The binder covers a mixed surface on a DUF6883 domain-containing protein from Cytophagales. Helices contribute lysines and a tyrosine, strands carry arginines among aliphatic side chains, and a loop presents a proline beside a phenylalanine.

Target sequence: MLRIDGKVIIESRKITEYLLIWKAESDKSAFLQRLGYSLDNWQELEADIRYIIAEGSAIYSRPAPFGGDLYQVKGTLRNFGVITVWLYLAEPTSWRFVTLFPQKS

The binder is a nanobody (VHH) with this starting sequence: EVQLVESGGGLVQPGRSLTLSCAASGFTVSSYTMGWYRQAPGKQRELVAAINRSGTHYADSVKGRFTISRDNAKNSIYLQMNSLRPEDTALYYCARFPNIEDFSEVDVWGQGTQVTVSS

Structure prediction before any mutation:
């Protein structure tokens, strides 16, 4: 069992300029809006993402194309299942939030 | 308006070369991971190559033959395809990735340019 800890980076731009901004393809914003997240409360989304990794286990997924390794952590956002994706770098050790998507049943 | 426009496809004989171009508008290519996908008839779309500030990535099937590059002044990316084979025949798409770290999602696609490698 692997727990994400130590240096955890969630860039605010990932939330305010990617997750919560509508796009014609690969849009996350409609899903997140249905859960009650918007640019007005974007810090709540960041906090809820951090809570997912505090409670969940990291599962290895694949090597990252530009270095490091990608891991997944399952959790919930406002009682809705999601998978979060994280980049692990070993030297120095850090974890960077990449993306999230709804968990299919 | 964000757009990607590909050009440079065509019909070529095996062993020849082509250069594909992708002009971007509405954003700065150097701020993103950009890539090329291809889709052969009856197959799924597959990643061919990608580029960002950290470097380049290639599918195993094209390593050593294809080179992705970026020209920031022209806000464009290119795919140099050498030693073309019939199995390289496909519709080639330019793509922008919202995530600099991986290829799991594409948020902008071009319309595609056809490359046909045939005797």
């Amino acid at each position: 069992m692997l727990r994400i800890d130590g240096k955890v980076i969630i860039e605010s731009r990932k939330i305010t300029e990617y997750l919560l901004i509508w796009k014609a393809e690969s849009d996350k914003s409609a899903f997140l809006q249905r859960l009650g997240y918007s640019l007005d409360n974007w810090q709540e989304l960041e906090a809820d993402i951090r809570y997912i990794i505090a409670e969940g286990s990291a599962i290895y997924s694949r090597p990252a194309p530009f270095g490091g390794d990608l891991y997944q952590v399952k959790g919930t956002l406002r009682n809705f299942g999601v998978i979060t994706v994280w980049l692990y770098l070993a030297e120095p050790t850090s974890w960077r939030f990449v993306t999230l998507f709804p968990q299919k049943s | 308006e964000v757009q990607l426009v590909e050009s440079g496809g065509g019909l070529v004989q095996p062993g020849r070369s082509l250069t594909l171009s992708c002009a971007a508008s509405g954003f700065t290519v150097s701020s993103y991971t950009m890539g090329w996908y291809r889709q052969a008839p009856g197959k799924q779309r597959e990643l061919v190559a990608a580029i960002n500030r950290s470097g380049t990535h290639y599918a195993d099937s094209v390593k050593g033959r294809f080179t992705i590059s970026r020209d920031n002044a022209k806000n464009s990316i290119y795919l140099q395809m050498n030693s073309l084979r019939p199995e390289d025949t496909a519709l080639y798409y330019c793509a922008r990735f919202p995530n600099i770290e991986d290829f799991s999602e594409v948020d902008v696609w071009g319309q595609g340019t056809q490359v046909t490698v045939s005797s």

Numbering is sequential along each chain and follows no antibody scheme. At the start, CDR1 and CDR2 meet the target's Phe66, while CDR3 spans that loop, the strands and the helices. Each design is compared with the incumbent, the best so far. All structures and binding changes are computational predictions, not measurements.

## Design 1: Asn52→Tyr

Asn52, in CDR2, rests against the target's Phe66. With Asn52→Tyr, the binder is expected to bind far less tightly. No reliable pose emerges, so the cause is uncertain; the ring may be hard to accommodate in this version of the interface.

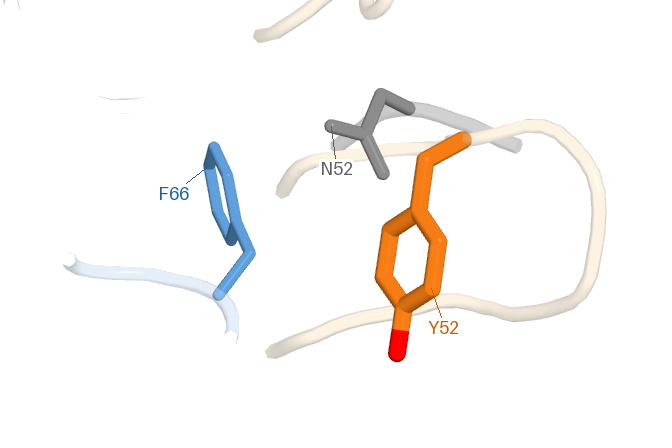
Asn52→Tyr beside the target's Phe66, with the old side chain gray, the new one orange and target residues blue. In every panel, a dashed line is a polar contact in that particular model; the text follows the consensus of the predictions, so the two can differ.

## Design 2: Asp102→Lys

Asp102, in CDR3, forms a salt bridge with the target's Arg62 and touches its Leu70. Predicted affinity after Asp102→Lys is sharply reduced. The complex cannot be modelled with confidence, but reversing the charge would plausibly turn attraction to the arginine into repulsion.

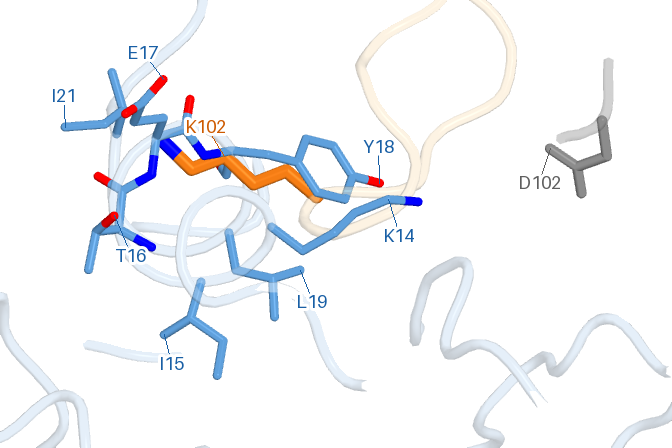
Asp102→Lys laid onto the incumbent's pose, with target residues including Lys14, Glu17 and Tyr18.

## Design 3: Pro98→Trp

Pro98, in CDR3, lies against Tyr18 on a target helix. Mutation to tryptophan weakens the computed affinity. The new ring has no dependable placement. Proline restricts the backbone and fits compactly against aromatic rings, and either property may be missed.

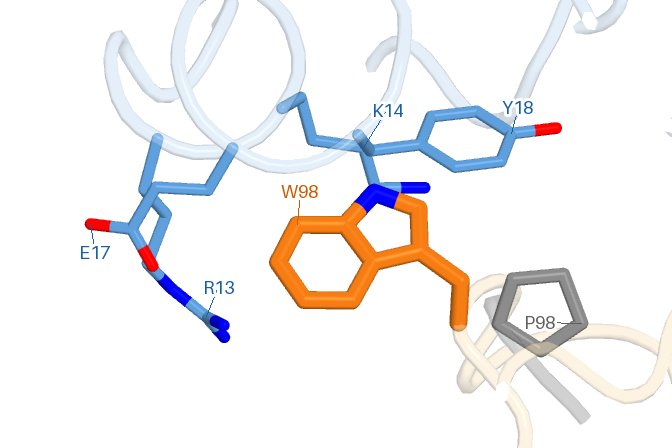
Pro98→Trp with the target's Arg13, Lys14, Glu17 and Tyr18.

## Design 4: Asn52→Ile

Asn52 offers a small polar amide to the target's Phe66. Introduce isoleucine and the result is a steep decline in predicted binding. No trustworthy structure explains it, though hydrophobicity alone is apparently not enough beside this ring.

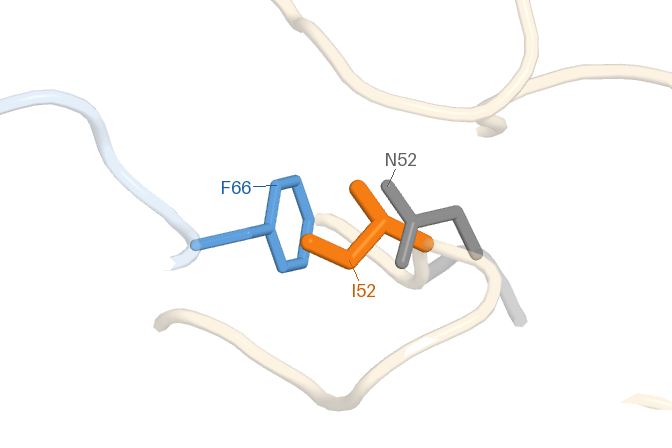
Asn52→Ile superimposed on the incumbent's pose, beside the target's Phe66.

## Design 5: Glu105→Ala

Glu105, in CDR3, hydrogen-bonds to the target's Tyr18, touches Ser26 and pairs with Lys28. Glu105→Ala is expected to weaken the complex greatly. The resulting geometry is uncertain, but a methyl group can supply neither the hydrogen bond nor the salt bridge, which probably accounts for the loss.

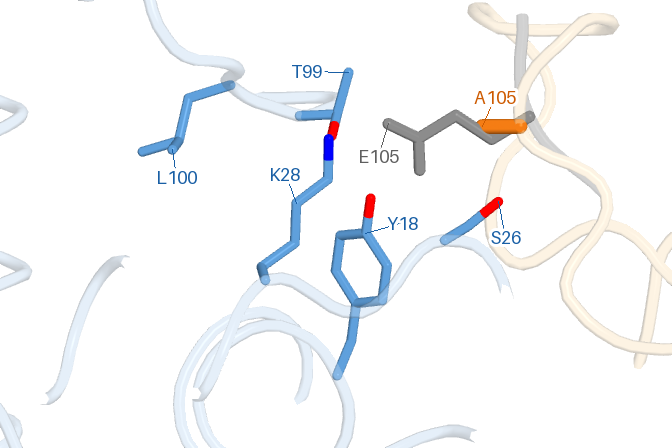
Glu105→Ala laid onto the incumbent's pose, with target residues including Tyr18, Ser26 and Lys28.

## Design 6: Thr33→Phe

Thr33 is the CDR1 contact with the target's Phe66. The model suggests that Thr33→Phe leaves affinity lower than before. It settles on no convincing pose; a large ring may crowd the other binder residues gathered around the same phenylalanine.

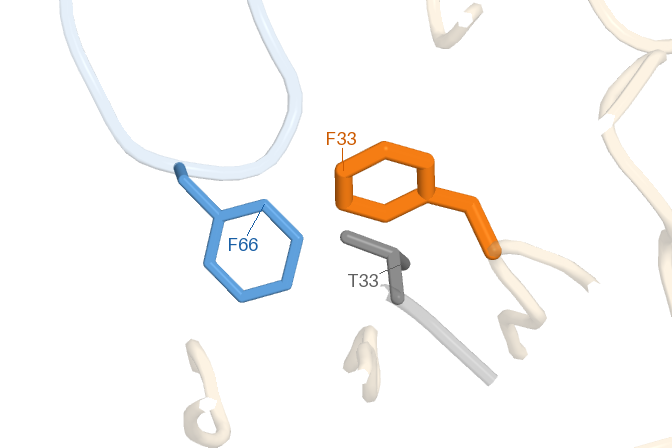
Thr33→Phe beside the target's Phe66.

## Design 7: His57→Arg

His57, in CDR2, also leans on the target's Phe66. With arginine here, the binder is expected to bind less tightly. The new contacts cannot be assigned reliably, but a compact ring may suit this nonpolar loop better than a long, charged chain. The starting design remains the incumbent.

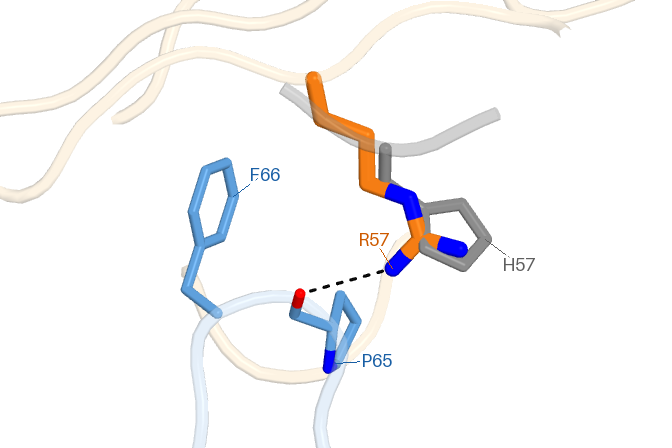
His57→Arg with the target's Pro65 and Phe66.

## Design 8: Phe103→Leu

Phe103, in CDR3, covers the target's Pro65 and Phe66. After Phe103→Leu, predicted affinity is improved. Leucine keeps both contacts, so aromaticity seems unnecessary, and the smaller hydrophobic group may fit the loop more comfortably. This design becomes the incumbent.

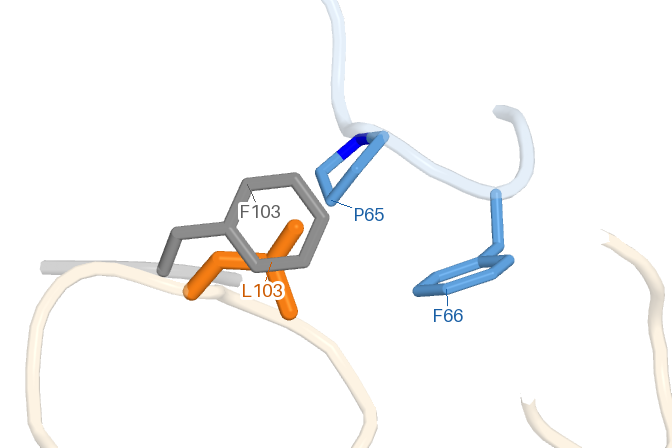
Phe103→Leu with the target's Pro65 and Phe66.

## Design 9: Asp102→Glu

Asp102 pairs with the target's Arg62 and contacts Leu70. Lengthening it to glutamate leaves computed affinity about as it is. Glutamate preserves both interactions and also reaches the target's Val98. Set beside the lysine result, this suggests that charge matters more than length. The incumbent keeps aspartate.

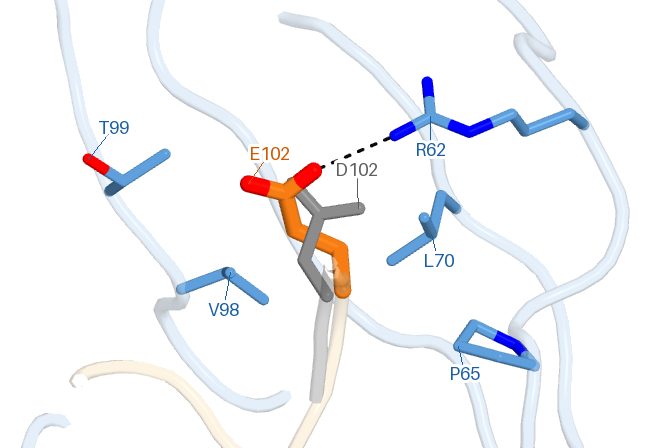
Asp102→Glu with target residues including Arg62, Leu70 and Val98.

## Design 10: Gly55→Ser

Gly55, in CDR2, only grazes the target's Phe66. Introduce serine and what follows is an improvement in predicted binding.

Ser55 sits against Phe66, and contacts shift elsewhere. The binder's His57 gains a hydrogen bond to the backbone of the target's Pro65, while its Ile100 and Glu105 settle against the target's Phe66 and Tyr18, respectively. Its Glu101 no longer lies near the like charge of the target's Glu11, although framework Trp109 loses a hydrogen bond to the target's Glu25. Replacing a flexible glycine may steady the loop and seat the whole binder better. Ser55 is carried forward with Leu103.

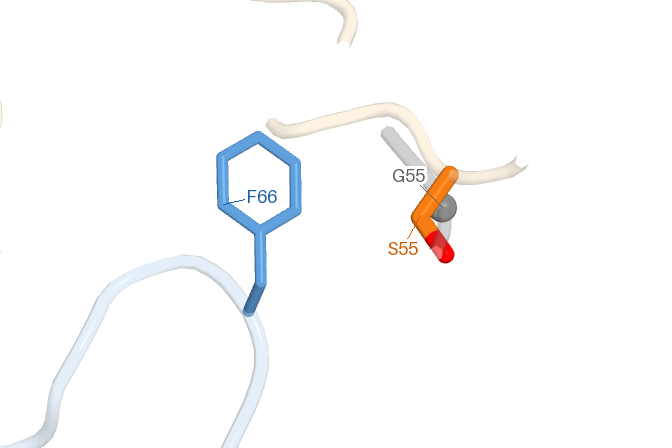
Gly55→Ser beside the target's Phe66.

## Design 11: Asp107→Ala

Asp107, late in CDR3, touches Lys23 in a target loop. Asp107→Ala is expected to weaken the complex severely. Alanine gives up that contact and merely brushes the target's Glu25. The aspartate makes no salt bridge to the target, but its charge may still complement the lysine or help to shape CDR3.

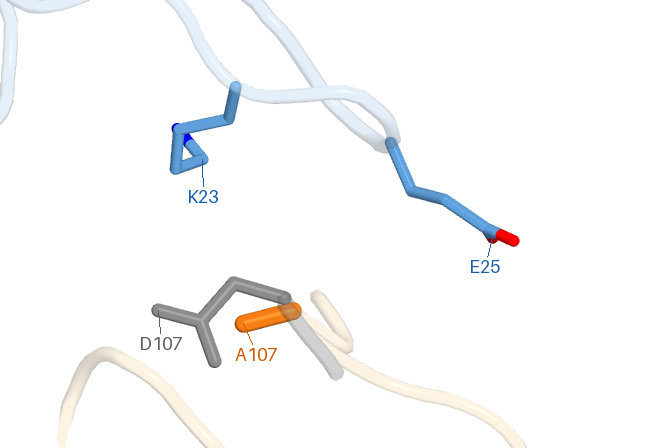
Asp107→Ala with the target's Lys23 and Glu25.

## Design 12: Pro98→Tyr

Pro98 still rests on the target's Tyr18. The model suggests that tyrosine in its place leaves affinity much lower than before. Tyr98 touches the target's Tyr18 and Lys23, but the binder's Ile100 leaves Phe66, and Trp109 trades packing against the target's Glu25 for a hydrogen bond. As with tryptophan, losing proline may alter the set of CDR3.

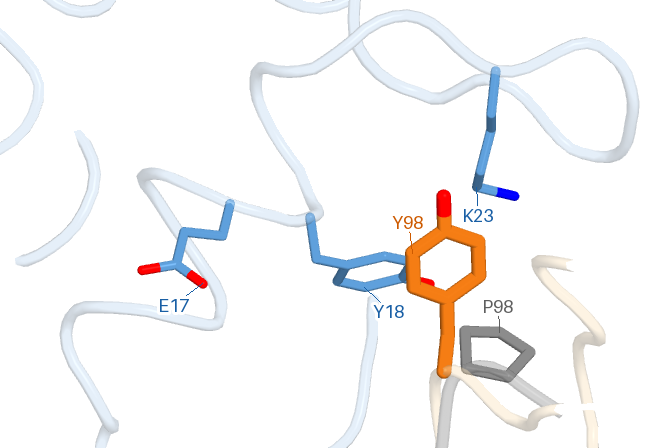
Pro98→Tyr with the target's Glu17, Tyr18 and Lys23.

## Design 13: Asn52→Tyr

Asn52 contacts the target's Phe66, now in a binder carrying Ser55 and Leu103. With Asn52→Tyr, this binder is expected to bind about as tightly as the incumbent. Tyr52 keeps the contact, while the binder's Ile100 loses its own with the same ring. A mutation that is costly in the starting design is thus tolerated here, although neither intervening change can be singled out as the reason. Asn52 stays.

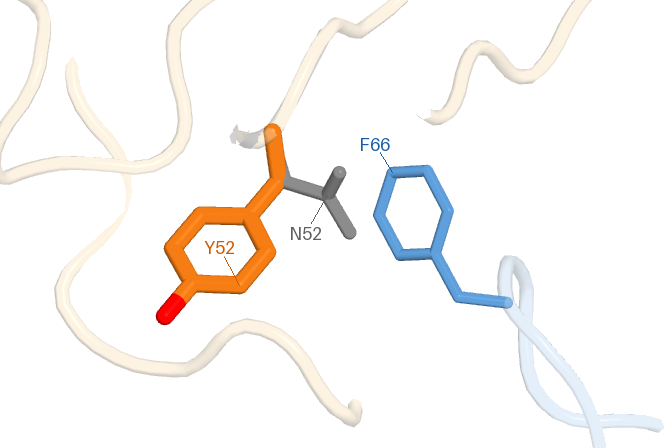
Asn52→Tyr beside the target's Phe66.

## Design 14: Thr33→Gly

Thr33 borders the target's Phe66. Predicted affinity after Thr33→Gly is essentially unchanged. Glycine makes no lasting contact with the target, so the threonine probably contributes little; the position seems to tolerate losing bulk better than gaining it. Thr33 is retained.

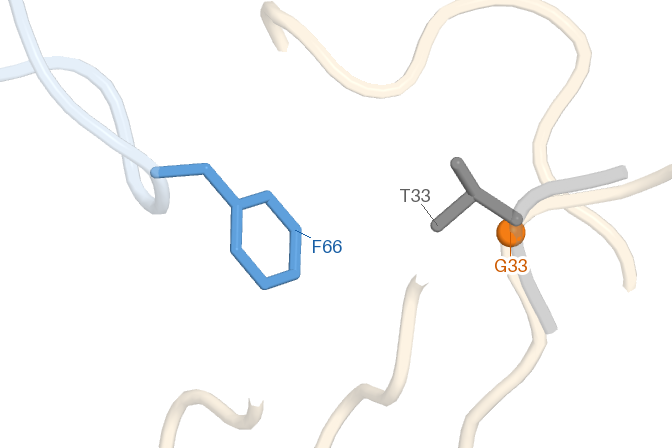
Thr33→Gly beside the target's Phe66.

## Design 15: His57→Asp

His57 now touches the target's Pro65 and Phe66 and hydrogen-bonds to the proline's backbone. Mutation to aspartate weakens modelled affinity. Asp57 keeps only the Phe66 contact. The binder's Ile100 and Glu105 lose their packing against the target's Phe66 and Tyr18, and the binder's own Arg96 approaches the like charge of the target's Lys23. Aspartate cannot ordinarily donate that hydrogen bond and, like arginine, probably substitutes poorly for the ring.

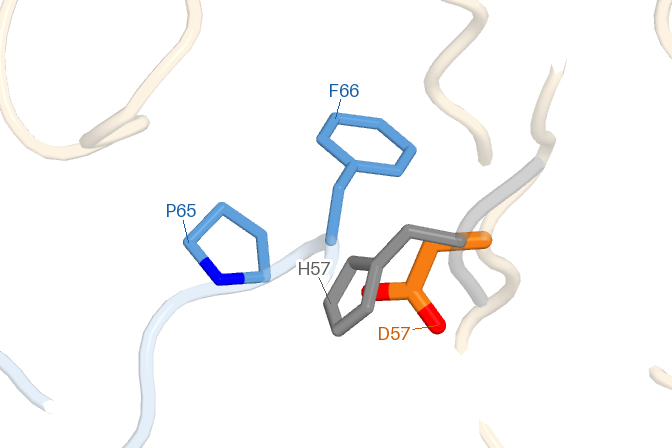
His57→Asp with the target's Pro65 and Phe66.

## Design 16: Ile100→Tyr

Ile100, in CDR3, lies against the target's Phe66. Introduce tyrosine and the result is a large improvement in predicted binding. Tyr100 has the same partner, so the contacts alone do not explain the gain. A flat aromatic ring may meet the phenylalanine more fully than a branched chain does. Tyr100 joins Ser55 and Leu103 in the incumbent.

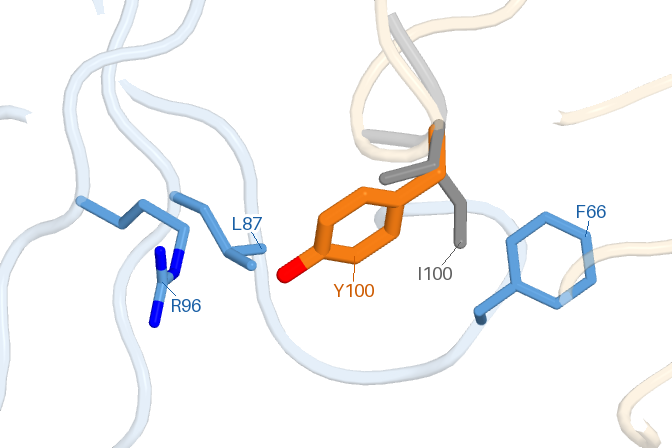
Ile100→Tyr with the target's Phe66, Leu87 and Arg96.

## Design 17: Glu101→Leu

Glu101, in CDR3, forms a salt bridge with the target's Lys14 and lies across its strand residues Leu87, Arg96 and Val98. Glu101→Leu is expected to weaken the complex greatly.

Leucine retains only Leu87 and Val98. The binder's Asn99 exchanges a hydrogen bond to the target's Tyr18 for one to the Val98 backbone, Tyr100 leaves the target's Phe66, and Asp102 loses its bridge to the target's Arg62. The lost charge pair may have helped to position this whole stretch of CDR3.

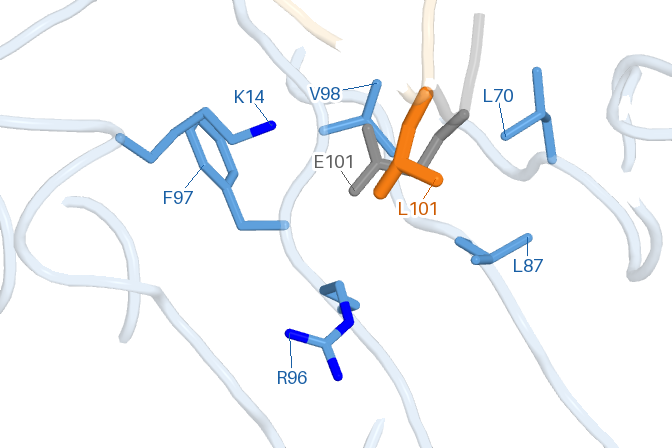
Glu101→Leu with target residues including Lys14, Leu87, Arg96 and Val98.

## Design 18: Glu101→Phe

The same glutamate, paired with the target's Lys14, now gives way to an aromatic ring. The model suggests that Glu101→Phe leaves affinity far lower than before. Phe101 touches the target's Leu87 and Arg96 but cannot form the salt bridge. The binder's Tyr100 again leaves Phe66, and Glu105 loses its packing on the target's Tyr18 and a bridge to Lys23. Neither hydrophobic replacement appears to compensate for the carboxylate.

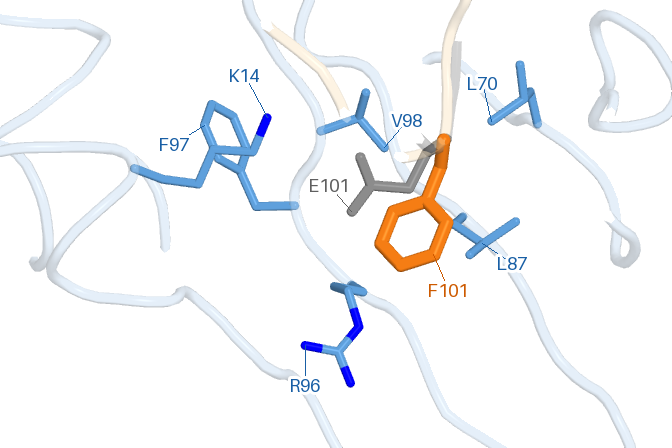
Glu101→Phe with target residues including Lys14, Leu87, Arg96 and Val98.

## Design 19: Pro98→Leu

Pro98 has the target's Tyr18 as its partner. With Pro98→Leu, the binder is expected to bind much less tightly. Leucine reaches both Tyr18 and Lys23, but the binder's Tyr100 parts from Phe66, and Asp102 and Glu105 lose their bridges to the target's Arg62 and Lys23. Aromatic and aliphatic replacements alike fare poorly, which suggests that the small, rigid proline organizes the loop.

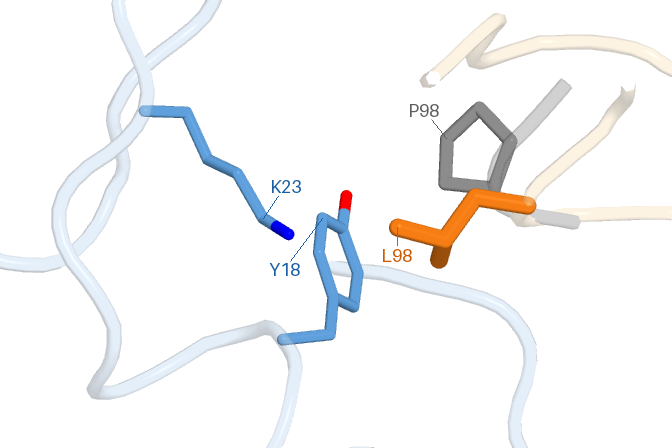
Pro98→Leu with the target's Tyr18 and Lys23.

## The interface as a whole

The best design is Design 16, carrying Gly55→Ser/Ile100→Tyr/Phe103→Leu. Its interface is modelled with confidence, and it is predicted to bind far more tightly than the starting design.

Final sequence: EVQLVESGGGLVQPGRSLTLSCAASGFTVSSYTMGWYRQAPGKQRELVAAINRSSTHYADSVKGRFTISRDNAKNSIYLQMNSLRPEDTALYYCARFPNYEDLSEVDVWGQGTQVTVSS

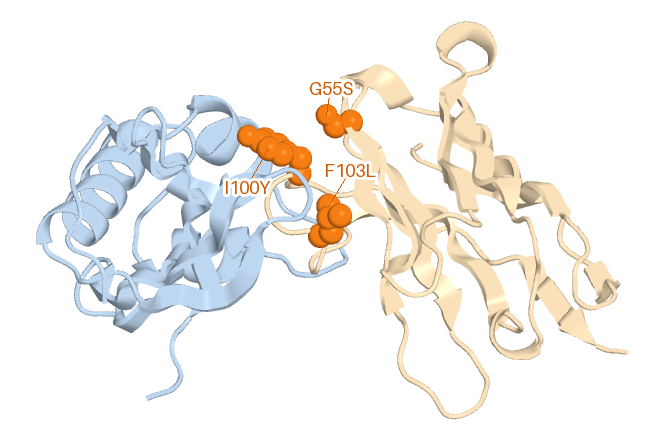
The final complex, with the target pale blue, the binder pale orange and the side chains that differ from the start as orange spheres.

Around the target's Pro65 and Phe66, the predictions favor a closely fitted set of binder side chains: serine at 55, histidine at 57, tyrosine at 100 and leucine at 103. Added bulk is no general remedy. Position 33 tolerates glycine but not phenylalanine, and neither replacement at 52 improves on asparagine.

Across the helices and strands, they favor acidic binder residues facing the target's basic ones: Glu101 with Lys14, aspartate or glutamate at 102 with Arg62, and Glu105 with Lys28 and the loop residue Lys23. Asp107 is also worth keeping. The binder's Pro98 rests on the target's Tyr18, and its untested neighbor Asn99 hydrogen-bonds to both Lys14 and Tyr18. By these predictions, the changes to avoid are removing or reversing the CDR3 charges, placing arginine or aspartate at 57, and replacing Pro98 with a larger residue, even one that reaches more of the target.